Shaping a nanobody against the ribonuclease VapC

The starting design is a nanobody that lays all three of its binding loops, CDR1 to CDR3, against a mostly helical face of the bacterial ribonuclease VapC. All structures and binding outcomes here are computed, not measured.

Target sequence: MNDRVLLDTNILVYLYDIAEKSKRERALTVVDDLIRTTRAVISPQVMGEFFQAVTRSRRPLLTHEEALARIRQYLIACEVVPITELIVLEATRGVESYRFSYWDAQIWATARLNQITTVYSEDFNSGATIEGIHFVNPLNDGGRLSFR

Starting nanobody: EVQLVESGGGLVQPGGSLRLSCAASGRTIEDYTTAWFRQAPGQEREFVAGISWVGGSTLYADSVRGRFTNSRDNSKNTLYLQMNSLRAEDTAVYYCAADRNVFLGIKRLLLNLAYWGQGTLVTVSS

Folding the sequences together gives this model.
């Protein structure tokens, strides 16, 4: 079994989205399993994006203090991989080669340069494999196959 | 603030059953990770069973798996522990505990939840 999974921001946001009960339950099952089996990986990019996503919407899911508390939990529970200058260079290549947005390219590059072959995300095409990185939507993507 | 009050403890014979309840007040438990712990005289408090927030995941201590069932009813803001096939070593004070959005997989946080009940005594004896 492939060990590590890099978690994209949207998977973590669903954990606290009370309006999306079904996705919240599925995301929790998935993420708790990854934590229990020591396979969950995050990056500072994902933590920063998470903070902004849960605090800065019209209807924030979490206060700043609550968001920080959740980030501290993730930093305890997950392997944390840093964003390096080599990841930035790889991300720019991803933008050019595969027409990723920069921030999506950085997720892909982080996985590649840390030898993590699986990324869980709702926003990437589920089942796509790009230079050995397999993108999976664990929340039943609902058939979303479009560009970002 | 969450207040937790356990009930349902008592004296039972080996092989018997008991159902513990934990009534929560102050806040709904829907966003709370909830768990049962127990402490026998002279022993450290030990984890028994837990349910993540929203009910998305469950965890049991090996010593009770297959004999105890942890559940909750969000509409009644109440946790339950159904204890079957009770043994003398199950004798303990049982506590319910809760904390907001704590993953069951993070043992050190699970052992240090924010809110605790006062406990209910279960005695398993002939």
């Amino acid at each position: 079994m492939n060990d590590r999974v890099l978690l994209d921001t949207n998977i973590l946001v669903y954990l606290y989205d009370i309006a999306e009960k079904s996705k919240r339950e599925r995301a929790l099952t998935v993420v708790d399993d990854l934590i229990r089996t020591t396979r969950a990986v995050i990056s500072p990019q994902v933590m920063g994006e998470f903070f902004q996503a849960v605090t800065r919407s019209r209807r924030p899911l979490l206060t700043h203090e609550e968001a920080l508390a959740r980030i501290r939990q993730y930093l305890i529970a997950c392997e944390v991989v840093p964003i390096t200058e080599l990841i930035v260079l790889e991300a720019t290549r991803g933008v050019e080669s595969y027409r990723f947005s920069y921030w999506d390219a950085q997720i892909w590059a982080t996985a590649r340069l840390n030898q993590i072959t699986t990324v869980y995300s709702e926003d990437f095409n589920s089942g796509a494999t790009i230079e050995g990185i397999h993108f999976v939507n664990p929340l039943n993507d609902g058939g979303r196959l479009s560009f970002r | 603030e969450v207040q937790l009050v356990e009930s349902g403890g008592g004296l039972v014979q080996p092989g018997g059953s008991l159902r513990l309840s934990c009534a929560a007040s102050g806040r709904t438990i829907e966003d709370y990770t909830t768990a049962w712990f127990r402490q026998a005289p002279g022993q450290e408090r030990e984890f028994v069973a837990g349910i993540s927030w929203v009910g998305g995941s469950t965890l049991y201590a090996d010593s009770v798996r297959g004999r105890f069932t942890n559940s909750r009813d969000n509409s009644k803001n109440t946790l339950y522990l159904q204890m079957n096939s009770l043994r003398a070593e199950d004798t303990a004070v049982y506590y319910c505990a809760a904390d907001r959005n704590v993953f069951l997989g993070i043992k050190r946080l699970l052992l240090n939840l924010a809110y605790w009940g006062q406990g209910t005594l279960v005695t398993v004896s002939s």

Numbering runs sequentially along each chain, not by an antibody scheme. The nanobody's F103 nestles among target L15, L28, V31, D32, I35 and Y74, and its W53 also covers target L15 and L28. Its E30 and D31 form salt bridges with target R24, while its backbone at L104 and G105 hydrogen-bonds to target D32. Each round edits the parent, the best nanobody so far.

1. What happens with W53→I, S57→D, V102→F and R108→I together? The design ranks far worse, and no reliable pose emerges. Isoleucine cannot supply tryptophan's side-chain hydrogen bond to the backbone of target L15, and aspartate at 57 would face the like-charged target D32. Either could hurt, but the four edits cannot be separated.

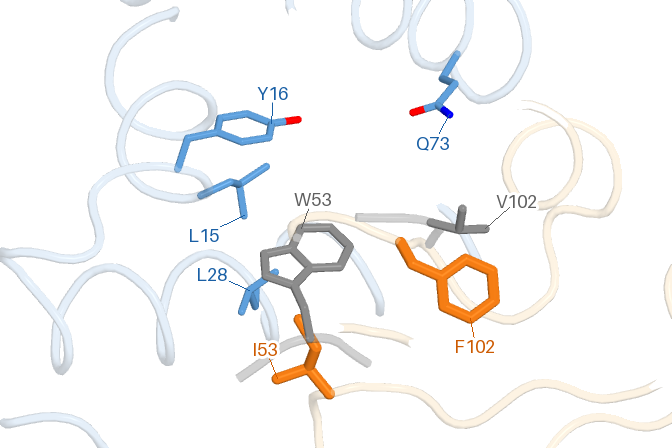
W53→I and V102→F with target L15, Y16, L28 and Q73, showing old side chains in gray, new ones in orange and target residues in blue. The close-ups each come from a single predicted structure, whose polar contacts are dashed; some don't hold up in repeat predictions, and the text doesn't count them.

2. How about T58→Y and N101→R? This pair ranks worse. Position 58 loses its backbone hydrogen bond to target R36. Arginine at 101 gives up asparagine's contacts with target Y16 and R70, perhaps because the two arginines repel. Both salt bridges to target R24 also disappear.

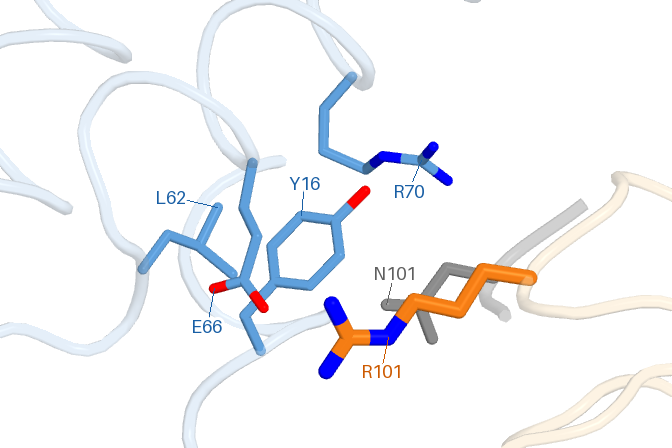
N101→R with target Y16, L62, E66 and R70.

3. What do L104→M and G105→A do? The result ranks better and becomes the parent. Methionine only grazes target D32, but alanine keeps the backbone hydrogen bond to it and now rests against target I35 and R36. That added packing may outweigh the polar contacts lost elsewhere, including nanobody E30's salt bridge.

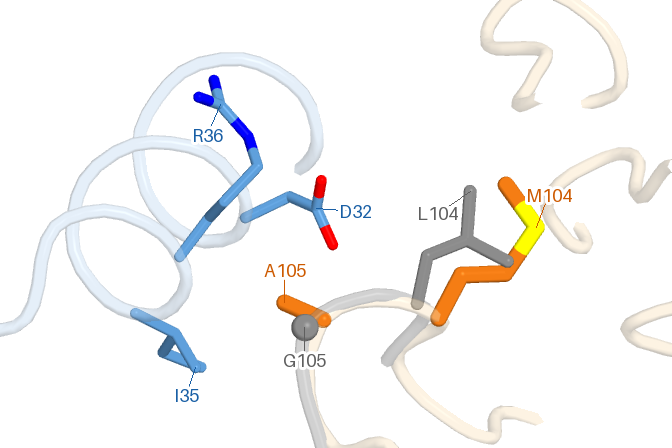
G105→A and L104→M with target D32, I35 and R36.

4. Where do S57→R and A105→G lead? They rank far worse, with no dependable placement on the target. The serine had no stable contact to lose, while glycine removes the methyl group that met target I35 and R36. The contacts do not settle the cause.

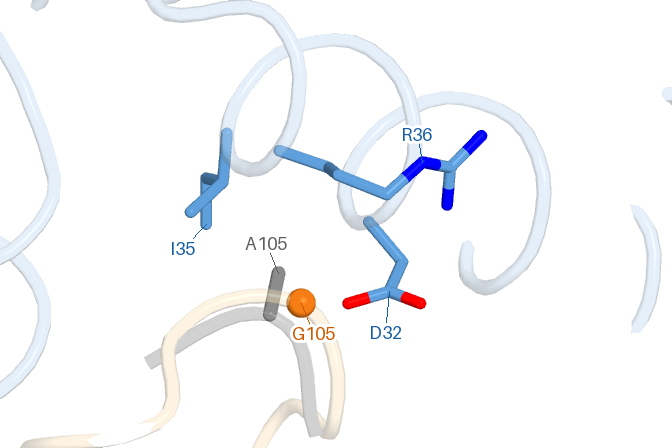
A105→G with target D32, I35 and R36.

5. What would you expect from A105→Y and R108→A? The ranking is far worse, and the pose is uncertain. The arginine only brushed target I76, whereas the alanine sat close against the target helix bearing D32, I35 and R36. A tyrosine ring may not fit there.

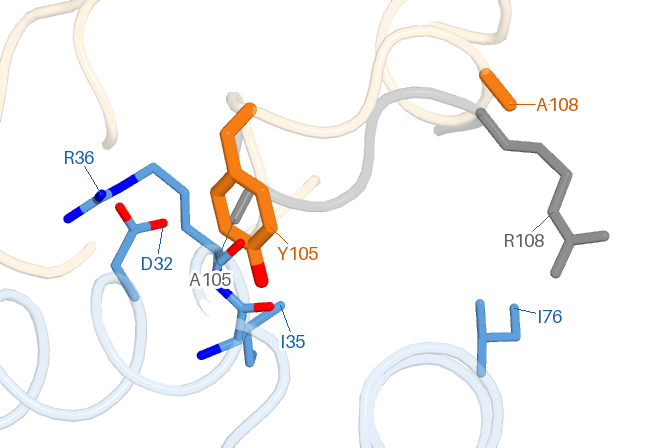
A105→Y and R108→A overlaid on the parent's pose, with target D32, I35, R36 and I76.

6. And F103→I with I106→E? This variant ranks far worse and finds no convincing pose. Isoleucine probably cannot span the hydrophobic patch as the flat ring does, and glutamate brings a charge to a position that lay against target Q73 and A77. Either edit could be responsible.

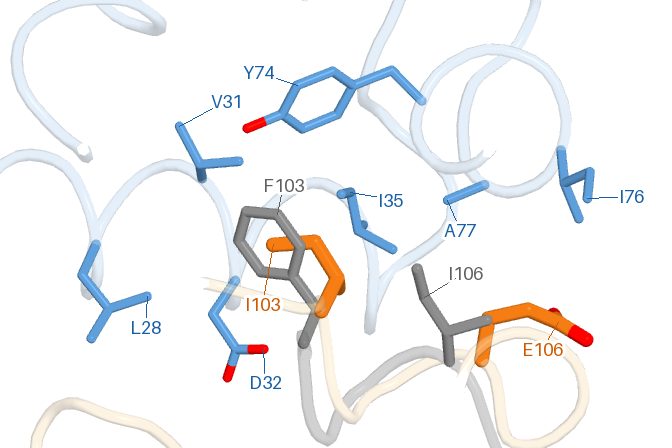
F103→I and I106→E with target L28, V31, I35, Y74 and A77.

7. How do D31→G, N101→V, F103→Y and L109→Y fare? Together they rank far worse, leaving the complex unresolved. Glycine cannot make the salt bridge to target R24, nor valine the side-chain hydrogen bond to target R70. Tyrosine at 103 also brings a hydroxyl to mostly nonpolar surroundings, so several costs may add up.

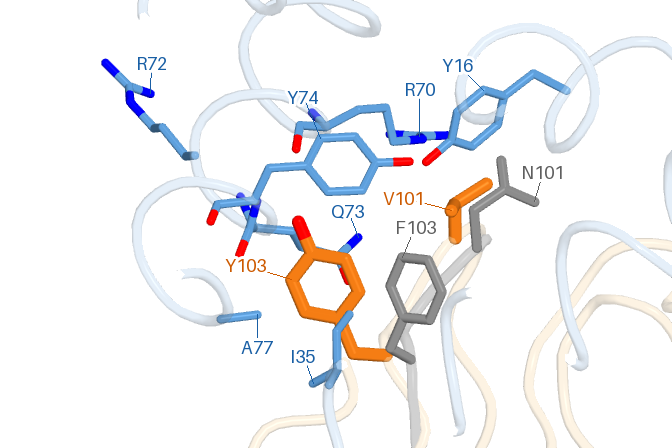
F103→Y and N101→V overlaid on the parent's pose, with target Y16, I35, R70, Q73 and Y74.

8. What comes of D31→E, S57→R, M104→L and I106→S? The design ranks better, and all four edits carry forward. Where serine made no lasting contact, arginine at 57 lies along target L28 and forms a salt bridge with target D32, a plausible source of the gain. Glutamate preserves the bridge to target R24, and leucine, like methionine, just skims target D32. Serine at 106 makes lighter contact than isoleucine, and the nanobody's backbone hydrogen bonds to target Q73 are lost.

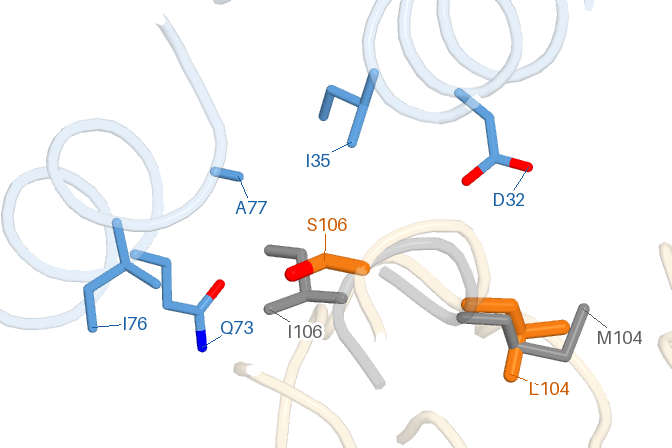
I106→S and M104→L with target D32, I35, Q73, I76 and A77.

9. What about A105→G with R108→E? It ranks better, giving a new parent. Glycine sheds alanine's packing but retains the backbone hydrogen bond to target D32. Glutamate still leans on target I76, without arginine's hydrogen bond, and nanobody R100 loses its bridge to target E66. These contacts do not explain the gain. Notice that the nanobody now carries both R57 and G105, the pair from round 4, so their effect evidently depends on the surrounding residues.

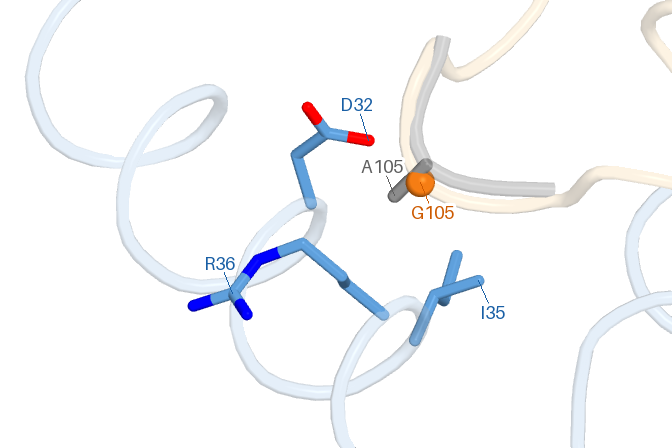
A105→G with target D32, I35 and R36.

10. What follows from R57→S and F103→M? The variant ranks worse. Serine gives up arginine's salt bridges to target D32 and D33. Methionine still meets target L28, V31, D32 and I35, but misses target L15 and Y74, which the ring reached. Both losses probably matter.

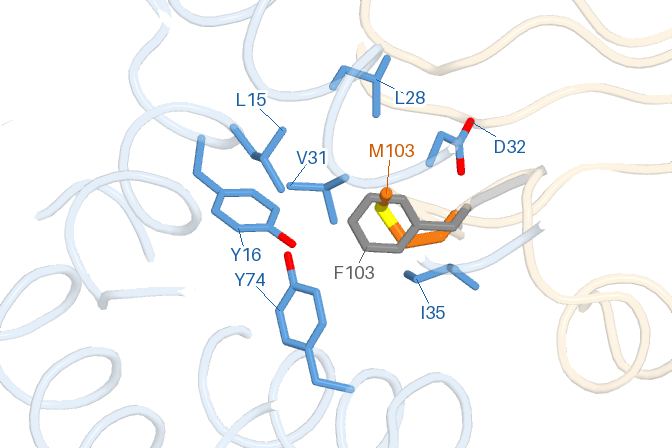
F103→M with target L15, L28, V31, D32, I35 and Y74.

11. How does the design respond to G105→R and S106→A? It ranks far worse and cannot be placed with confidence. The serine had only glancing contact with target I35 and A77, so suspicion falls on the long arginine, introduced where the nanobody's backbone approaches target D32.

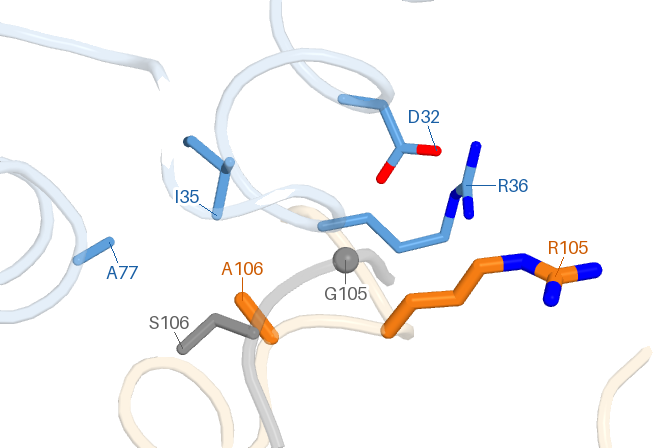
G105→R and S106→A with target D32, I35, R36 and A77.

12. What if the edits are F103→V and L109→Y? The pair ranks far worse, without a trustworthy pose. Valine is probably too small to cover the phenylalanine's patch, though tyrosine could also disturb leucine's fit against target Q73 and I76.

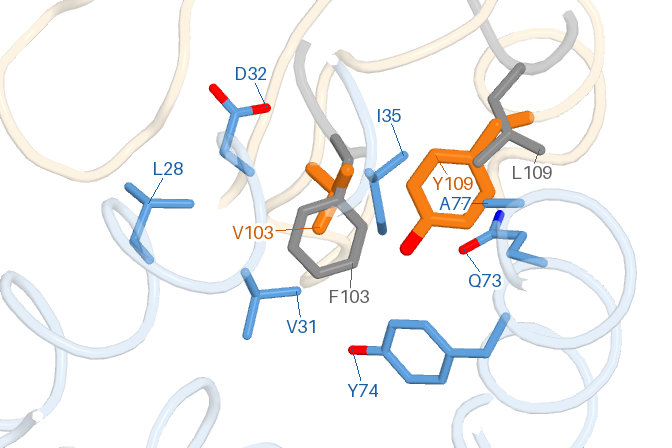
F103→V and L109→Y with target L28, V31, I35, Q73 and Y74.

13. Where do E31→D, G55→L, R57→I and G105→L leave the design? It ranks far worse, and its position on the target is unclear. Isoleucine cannot pair with the charges of target D32 and D33. Two glycines, one near target E25 and one at target D32, also gain side chains that may crowd the interface.

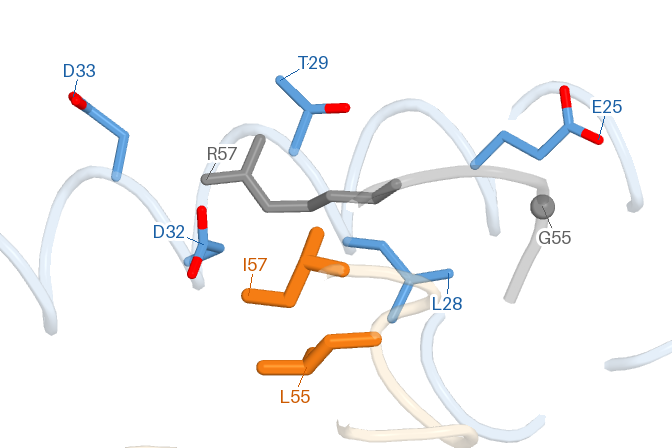
R57→I and G55→L with target E25, L28, T29, D32 and D33.

14. What is the effect of S52→H and N101→G? The ranking is about the same, so the parent stays. Histidine turns a faint touch on target L28 into real packing and hydrogen-bonds to target D32. Glycine surrenders asparagine's packing against target Y16 and R70. Gain and loss may cancel, or neither may matter much.

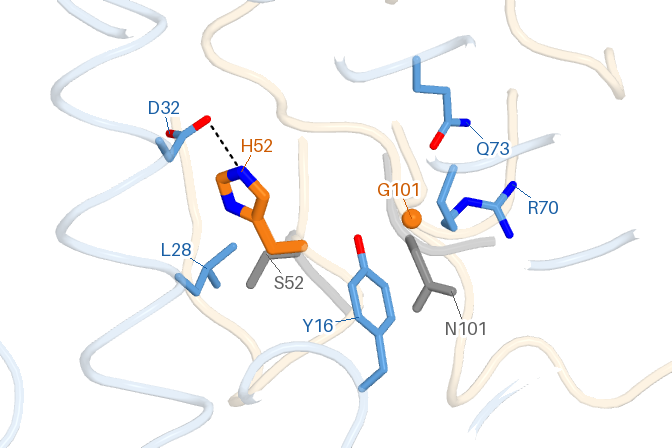
N101→G and S52→H with target Y16, L28, D32, R70 and Q73.

15. What do you make of E31→D, R57→I, N101→P and G105→L? This set ranks far worse and yields no reliable complex. As in round 13, it removes the positive charge facing target D32 and D33 and adds bulk at 105. Proline may further constrain CDR3.

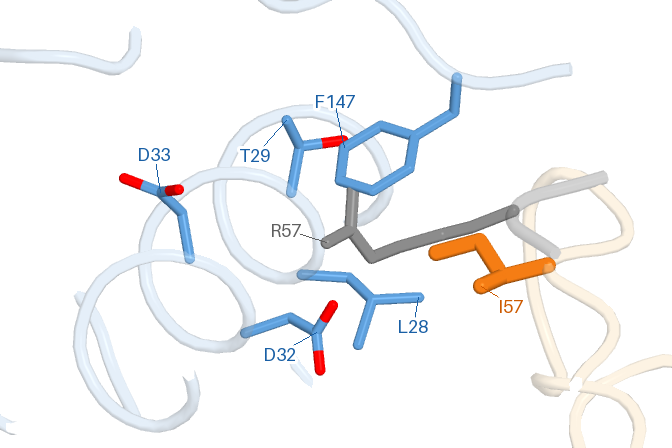
R57→I with target L28, T29, D32 and D33.

16. How do E31→D and G105→N compare with the parent? They rank far worse, with no settled pose. Aspartate at 31 bridged to target R24 in earlier parents, which makes asparagine the likelier cause. Even this modest polar side chain may disrupt the backbone's approach to target D32.

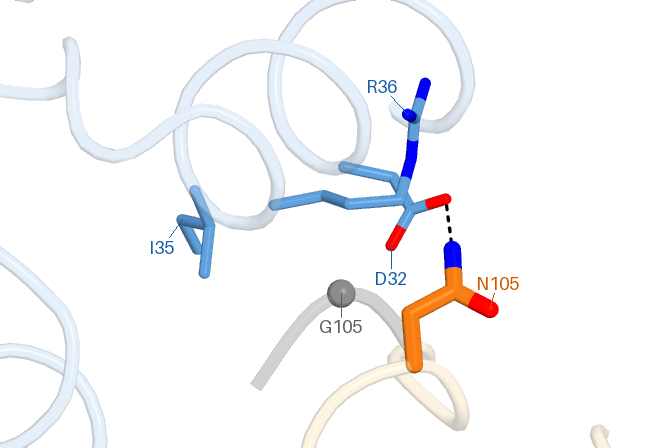
G105→N with target D32, I35 and R36.

17. What happens with S52→G, G55→I, L104→D and G105→F? The combination ranks far worse, and its pose is in doubt. In the parent, the backbone at both 104 and 105 hydrogen-bonds to target D32. Aspartate could repel that acid, and phenylalanine could push the loop away.

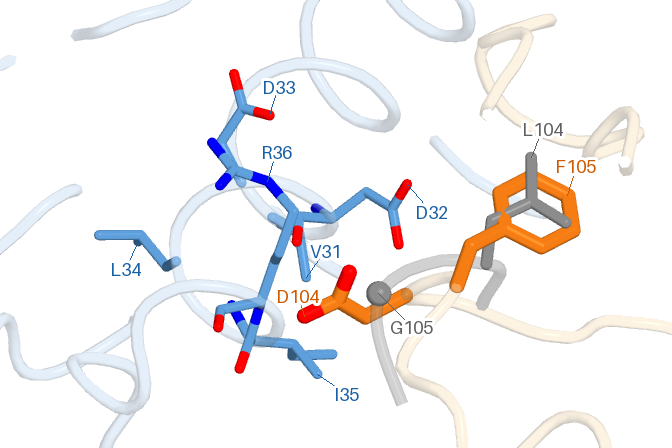
G105→F and L104→D overlaid on the parent's pose, with target D32, D33, I35 and R36.

The best design is the parent from round 9. It ranks far better than the start, has a confidently predicted interface, and carries the net edits D31→E, S57→R, I106→S and R108→E.

Final nanobody: EVQLVESGGGLVQPGGSLRLSCAASGRTIEEYTTAWFRQAPGQEREFVAGISWVGGRTLYADSVRGRFTNSRDNSKNTLYLQMNSLRAEDTAVYYCAADRNVFLGSKELLLNLAYWGQGTLVTVSS

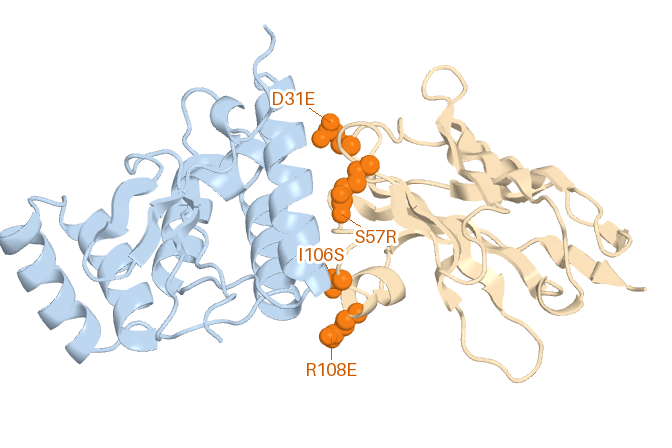
The whole final complex, with the target in pale blue, the nanobody in pale orange and side chains that differ from the start as orange spheres.

So what does this target want? The predictions favor aromatic cover for its hydrophobic patch, with phenylalanine at nanobody position 103 and tryptophan at 53. Around that core they favor complementary charges: an acid at 31 for target R24, and arginine at 57 for target D32 and D33, although that arginine's value seems to depend on context. Nanobody V54 and L109 add nonpolar packing, while 106 and 108 accept polar side chains.

At nanobody position 105, the predictions favor glycine or alanine, apparently small enough to let the backbone reach target D32. They argue against anything larger there and against replacing F103. Those edits always came with others, but every design carrying one ranks worse, usually far worse.